# Reshaping a minibinder against a Serratia membrane protein

Our starting design was a helical minibinder of 85 residues, modelled with its fourth helix lying against a membrane protein from Serratia, or possibly one domain of it. Every structure and binding outcome here was computed, not measured.

The target: MDDNMKIPALFISTLLLSSCIQASQTYPKDVSEYLKNADDCQYLSGEWDSTLPIKRQREIEKEINSTCNNAEKQKEKLNTKYQKDKNILKAINAYDF

The starting binder: LRELVEEAYRQITSRVEFKSEEGKRKLYELLVKLVEAEDLDAAVREILEEAKPYIPSAGNFSLFRQMVKNLARKVEAERRAAAAQ

Co-folded model of the target and the binder:
């Protein structure tokens, strides 16, 4: 009799553990550094708003340019270096600058 | 809406470096199209695609994207205010 609905709850917990394992990727250090910079670029870009004080707008603009330009340079180098690694290429090209 | 275009144009051209004066003229035309567009999300995407060649720096382009989205939000707010009256 398959009335044991508790199996789905255990299955969900198992999926969460699998998600944590998948999030623990073992990318090379240069790829990991790029991924952090790419995340920072997106975050900083989203903080800019025309309603902020002008001095604050200028500060964010400066950080956006520094972080995003560095991330783009890293991305170009990594695309060449890891051109035969399908998983790394997918990870580094997931961002839109 | 004319005021929003003029303000956005001034802000963008003073903070984002364009490759040429042609790029700045193209920007103005694109901003006018955006504030007149029925589908603002599609209009933003179109502007970003058409302006990309004139903004070679990733940092400048990321800033530009946010400034265009900011304008779109202002247009949407103006439309909601007009509809509420």
């Amino acid at each position: 009799m398959d009335d044991n609905m508790k199996i789905p709850a255990l299955f969900i917990s198992t999926l969460l553990l699998s998600s944590c394992i998948q999030a623990s990727q073992t990318y090379p250090k240069d790829v990991s550094e790029y991924l952090k910079n790419a995340d920072d670029c997106q975050y900083l870009s989203g903080e800019w708003d025309s309603t902020l004080p002008i001095k604050r707008q200028r500060e964010i603009e400066k950080e956006i340019n520094s972080t995003c330009n560095n991330a783009e340079k890293q991305k170009e180098k990594l695309n060449t270096k890891y051109q035969k690694d399908k998983n790394i290429l997918k990870a580094i090209n997931a961002y839109d600058f | 809406l004319r005021e929003l275009v003029e303000e956005a144009y001034r802000q963008i051209t003073s903070r984002v470096e364009f490759k040429s004066e042609e790029g700045k003229r193209k920007l103005y035309e694109l901003l006018v199209k955006l504030v007149e567009a029925e589908d603002l999300d599609a209009a933003v995407r179109e502007i970003l695609e058409e302006a990309k060649p004139y903004i070679p720096s990733a940092g400048n382009f990321s800033l530009f994207r946010q400034m265009v989205k900011n304008l779109a939000r202002k247009v949407e707010a103006e439309r909601r205010a007009a509809a509420a009256q």

At one end of the interface, binder residues 57 to 60 hydrogen-bonded to target N65, N69 and E72, mostly through their backbone, while binder F61 rested on target F97. Further along, binder L63, Q66, M67 and N70 gathered around target W48. From helix 1, binder R15 reached across to target Q57 and E61.

Each round modified the incumbent, the best design so far. All changes were to the binder, in helix 4 unless I say otherwise.

## R15->E/K52->E/L63->I

In our computational screen, R15->E/K52->E/L63->I was predicted to weaken binding greatly. No reliable pose emerged. Binder K52, in helix 3, had bonded to the backbone of target F97, and L63 had touched target W48 and E61. R15 had formed a salt bridge with that same E61, so glutamate plausibly turned attraction into repulsion.

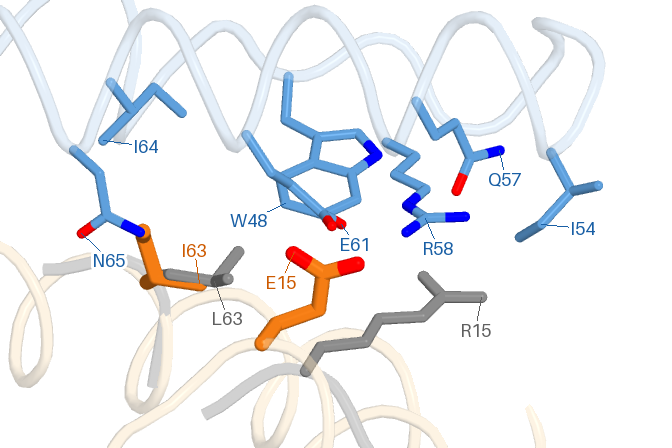
R15->E/L63->I near target W48, Q57 and E61, with old side chains gray, new ones orange and target residues blue. Only one of the repeated predictions is pictured each time, with dashes for its possible hydrogen bonds; only those that persist from model to model count as bonds in the text.

## K52->R/S62->L/N70->D

Introducing K52->R/S62->L/N70->D raised predicted binding, and this became the incumbent. Binder R52 kept the bond to target F97, and D70 kept target W48 and S50 despite the like charge of target D49. Where serine 62 had only grazed the surface, leucine settled against target C41, C68 and F97. Covering that nonpolar patch may have helped, though no change was tested alone.

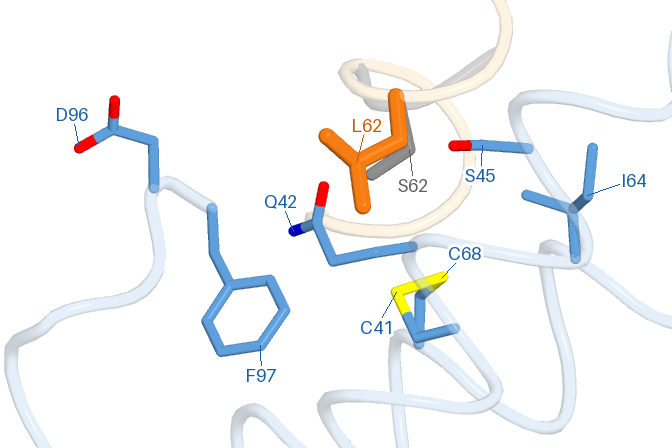
S62->L beside target C41, C68 and F97.

## A58->S/G59->A/L62->T

Probably, A58->S/G59->A/L62->T left the binder holding far less tightly, the modelling said. Positions 58 and 59 lost their backbone bonds to target N69, and threonine 62 gave up target C41 and F97 while touching I64 and C68. The shorter, more polar side chain presumably covered the patch less well.

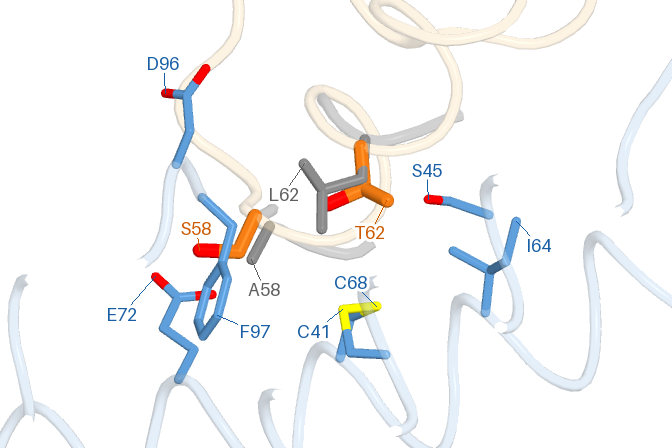
A58->S/L62->T beside target C68, E72 and F97.

## A58->E/M67->L

Our annotation for A58->E/M67->L read: predicted to bind far worse. Leucine 67 still touched target W48. Glutamate 58, however, lost alanine's backbone bonds to target N69 and E72 and brought a negative charge near E72, a likely source of repulsion.

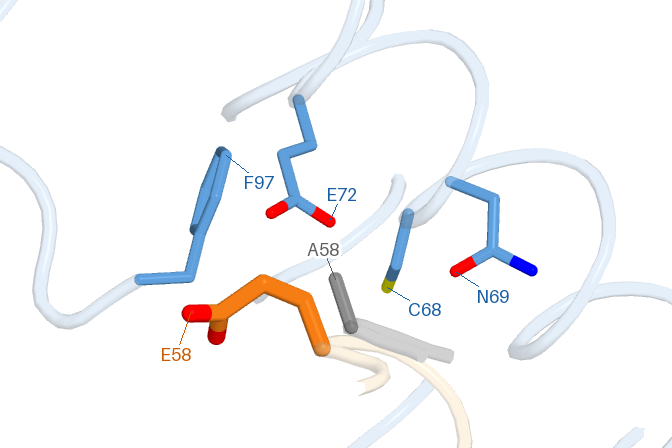
A58->E beside target N69, E72 and F97.

## R52->I/L63->R/D70->L

Taken as a set, R52->I/L63->R/D70->L appeared to disfavor predicted binding strongly. The model could not place this variant with confidence. I would infer that nonpolar side chains forfeited the hydrogen bonds to target F97 and S50, while arginine replaced leucine's packing on target W48 poorly.

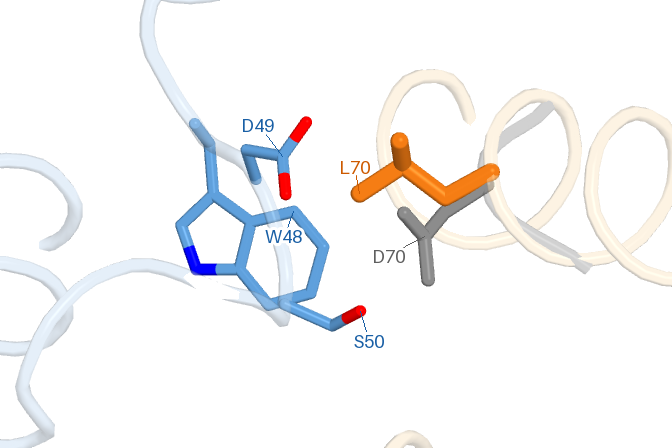
D70->L, laid onto the earlier design's pose, near target W48, D49 and S50.

## G59->Y/M67->K

In our screen, G59->Y/M67->K was predicted to weaken binding sharply, with no trustworthy pose. Glycine's backbone had bonded to target N69, and tyrosine may have been too bulky for that close approach. Lysine added a charge where methionine had lain against target W48.

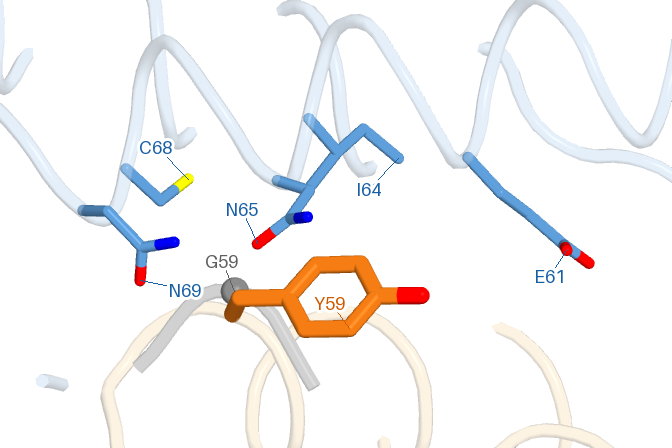
G59->Y near target N65, C68 and N69.

## L62->Y/R65->V

Introducing L62->Y/R65->V lowered predicted binding. Tyrosine kept leucine's partners and added target Q42, S45 and the backbone of D96. Valine, though, lost arginine's hydrogen bond to target Q42, and the salt bridge from binder R73 to target D49 disappeared. Those losses may have outweighed the extra packing.

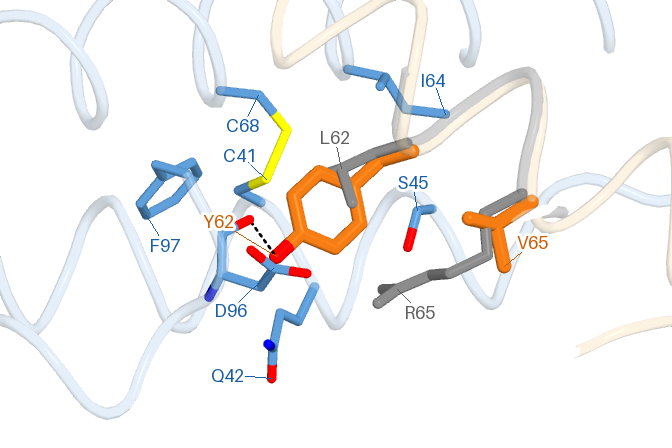
L62->Y/R65->V beside target C41, Q42, D96 and F97.

## R52->M/Q66->V/M67->Q

Probably, R52->M/Q66->V/M67->Q left binding much looser, going by a prediction that found no dependable pose. The old residues had bonded to target F97 and packed around target S45, G46 and W48. Valine's poor fit in helices and glutamine's polarity could both have contributed.

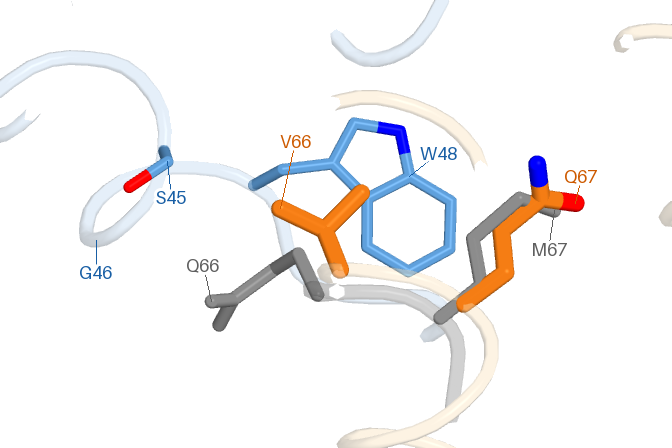
Q66->V/M67->Q near target S45, G46 and W48.

## N60->Q/L62->T/M67->A

The computed verdict on N60->Q/L62->T/M67->A was far worse binding. Glutamine 60 still bonded to target N65, but the backbone bond was gone. Threonine again lost target C41 and F97, alanine 67 scarcely reached target W48, and binder L63 slipped off that ring. Both nonpolar patches seemed less well covered.

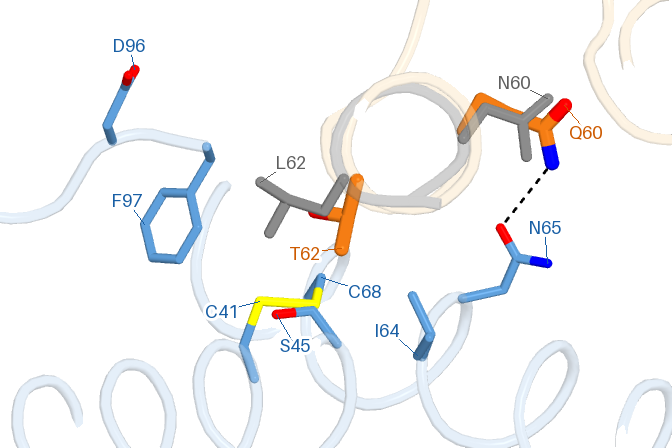
N60->Q/L62->T beside target N65, C68 and F97.

## E50->R/F61->Y/Q66->E

Taken together, E50->R/F61->Y/Q66->E appeared to favor predicted binding, giving a new incumbent. Tyrosine kept the contact with target F97 and added a hydrogen bond to target D96, which also gained a salt bridge from binder R65. A hydroxyl suits a carboxylate neighbor, so this pairing may explain the gain. Glutamate 66 still touched target S45 and W48, while position 50, in helix 3, had no lasting contact either way.

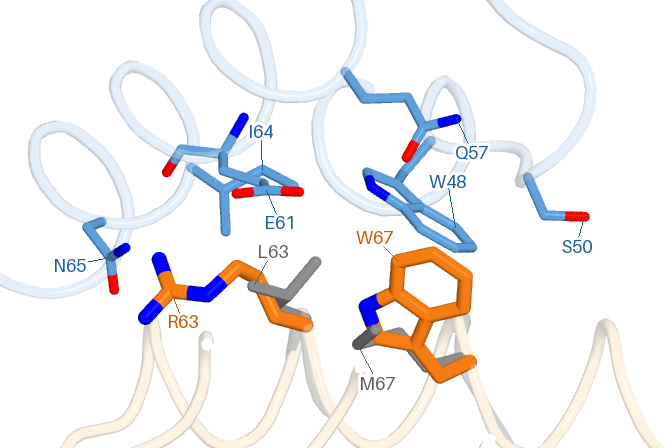
L63->R/M67->W, laid onto the earlier design's pose, near target W48 and E61.

Let me restore the order here, because one round preceded that trio and was compared with the earlier, K52->R/S62->L/N70->D incumbent.

## L63->R/M67->W/K74->F

In our screen, L63->R/M67->W/K74->F was predicted to weaken binding greatly, and no convincing pose remained. Binder L63 and M67 had both leaned on target W48, whereas K74 had only brushed target S50. Charge and bulk may have disrupted the fit around W48. The work therefore went on to E50->R/F61->Y/Q66->E, the incumbent for what followed.

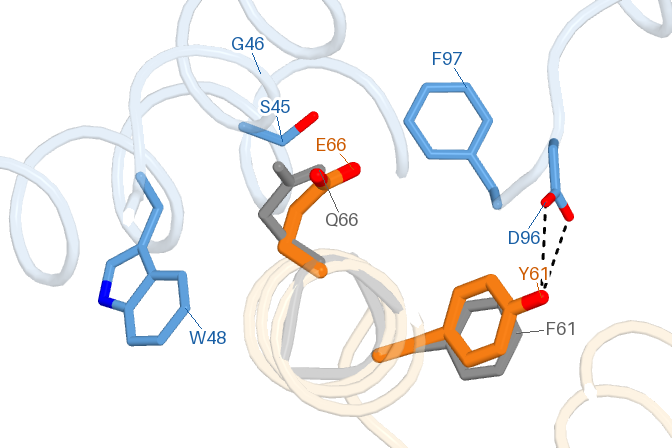
F61->Y/Q66->E beside target S45, W48, D96 and F97.

## R15->L/Y61->N

Introducing R15->L/Y61->N lowered predicted binding steeply. Leucine touched target R58 but could not reproduce arginine's bonds to target Q57 and E61. Asparagine lost target D96 and hardly reached F97, suggesting that polarity could not substitute for the ring's reach.

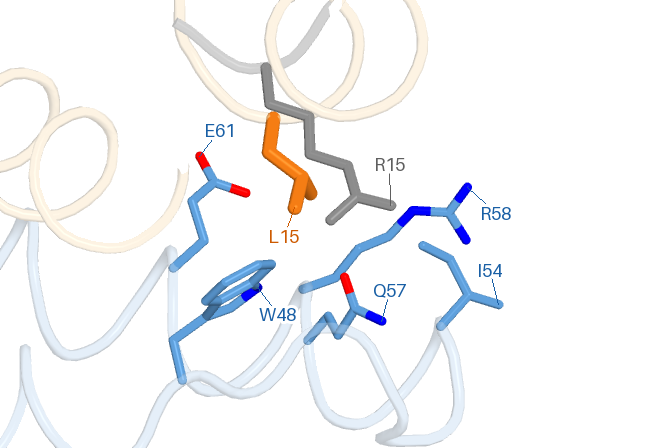
R15->L beside target Q57, R58 and E61.

## R15->L/L62->K/R65->K

Probably, R15->L/L62->K/R65->K left the modelled binder holding far less tightly. The salt bridge to target E61 vanished again, and lysine 62 lost target F97 despite bonding to the backbone of target D96. Lysine 65 kept none of arginine's links to target Q42, S45 and D96, so positive charge alone seemed insufficient there.

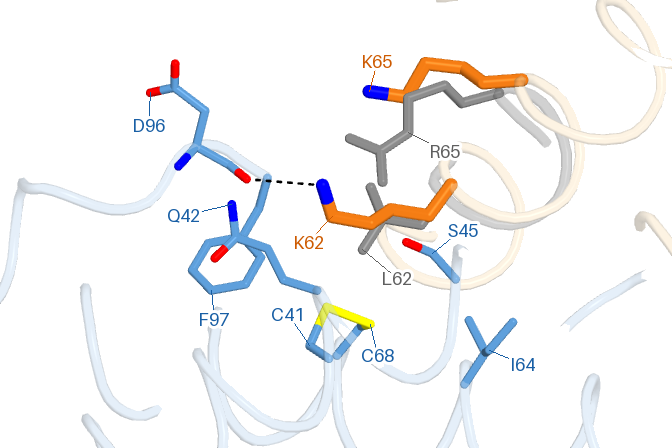
L62->K/R65->K beside target Q42, S45, D96 and F97.

## S57->L/G59->N/R65->H

Our annotation for S57->L/G59->N/R65->H was much worse predicted binding, with the pose unresolved. Binder S57, in the loop before helix 4, had made only glancing contact. Crowding glycine's approach to target N69 and removing arginine's salt bridge to target D96 seemed likelier causes.

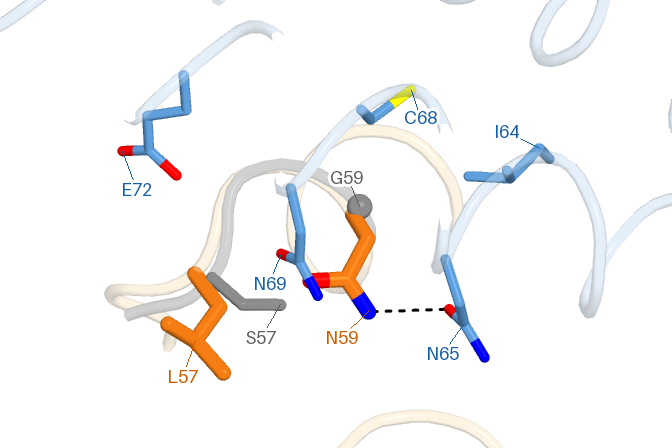
S57->L/G59->N near target N65, N69 and E72.

## L1->M/F64->H

Taken as a pair, L1->M/F64->H appeared to favor predicted binding, and became the incumbent. Neither position 1, at the chain's start, nor position 64 held a steady target contact before or after. Elsewhere, binder S57 gained a bond to target N69, R52 lost its bond to target F97, and D70 no longer sat close to target D49. The contacts did not clearly explain the improvement.

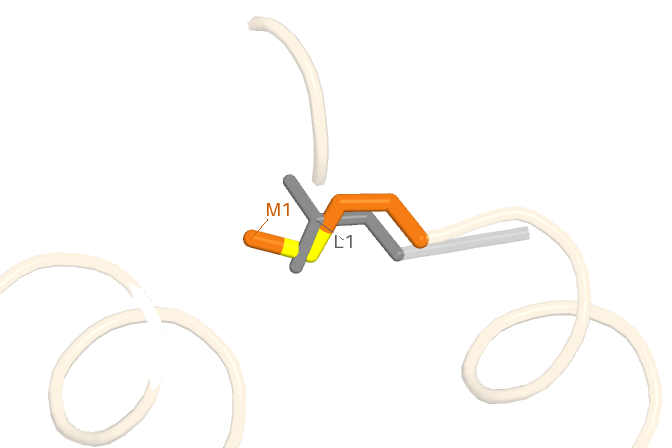
L1->M, with no target residue close enough to draw.

## S57->Q/Y61->L

In our screen, S57->Q/Y61->L was predicted to weaken binding. Glutamine touched target N69 without serine's hydrogen bond, and leucine only skimmed target D96 and F97. Binder L62 also lost target C68 and F97. New backbone bonds elsewhere apparently did not compensate.

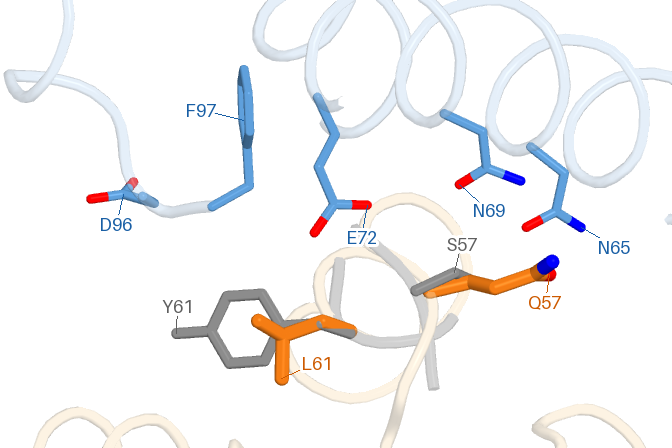
S57->Q/Y61->L beside target N69, D96 and F97.

## What the predictions favored

The best design carried L1->M/E50->R/K52->R/F61->Y/S62->L/F64->H/Q66->E/N70->D. It was predicted to bind far better than the start, with a confidently modelled interface.

Its sequence: MRELVEEAYRQITSRVEFKSEEGKRKLYELLVKLVEAEDLDAAVREILERARPYIPSAGNYLLHREMVKDLARKVEAERRAAAAQ

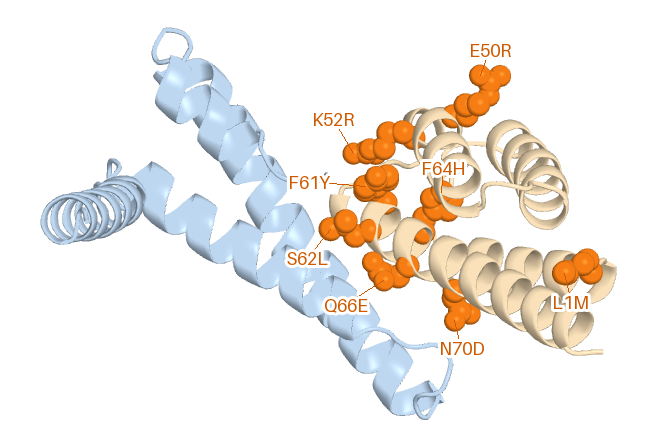
The final complex, target pale blue and binder pale orange, with side chains that differ from the start as orange spheres.

So what did this target want? The predictions favored small residues at binder 58 and 59, alanine and glycine, with S57 and N60 completing the hydrogen bonds to target N65, N69 and E72. They favored leucine at 62 against target C68 and F97, and tyrosine at 61 spanning target F97 and D96. Around target W48 they favored nonpolar L63 and M67, with a polar residue at 70 reaching target S50. Arginines at 15 and 65 paired with target E61 and D96.

Because changes came in groups, these preferences remained inferences. Still, predicted binding fell in every variant that enlarged 58 or 59, replaced L62, L63 or M67, removed the ring at 61, or gave up either arginine.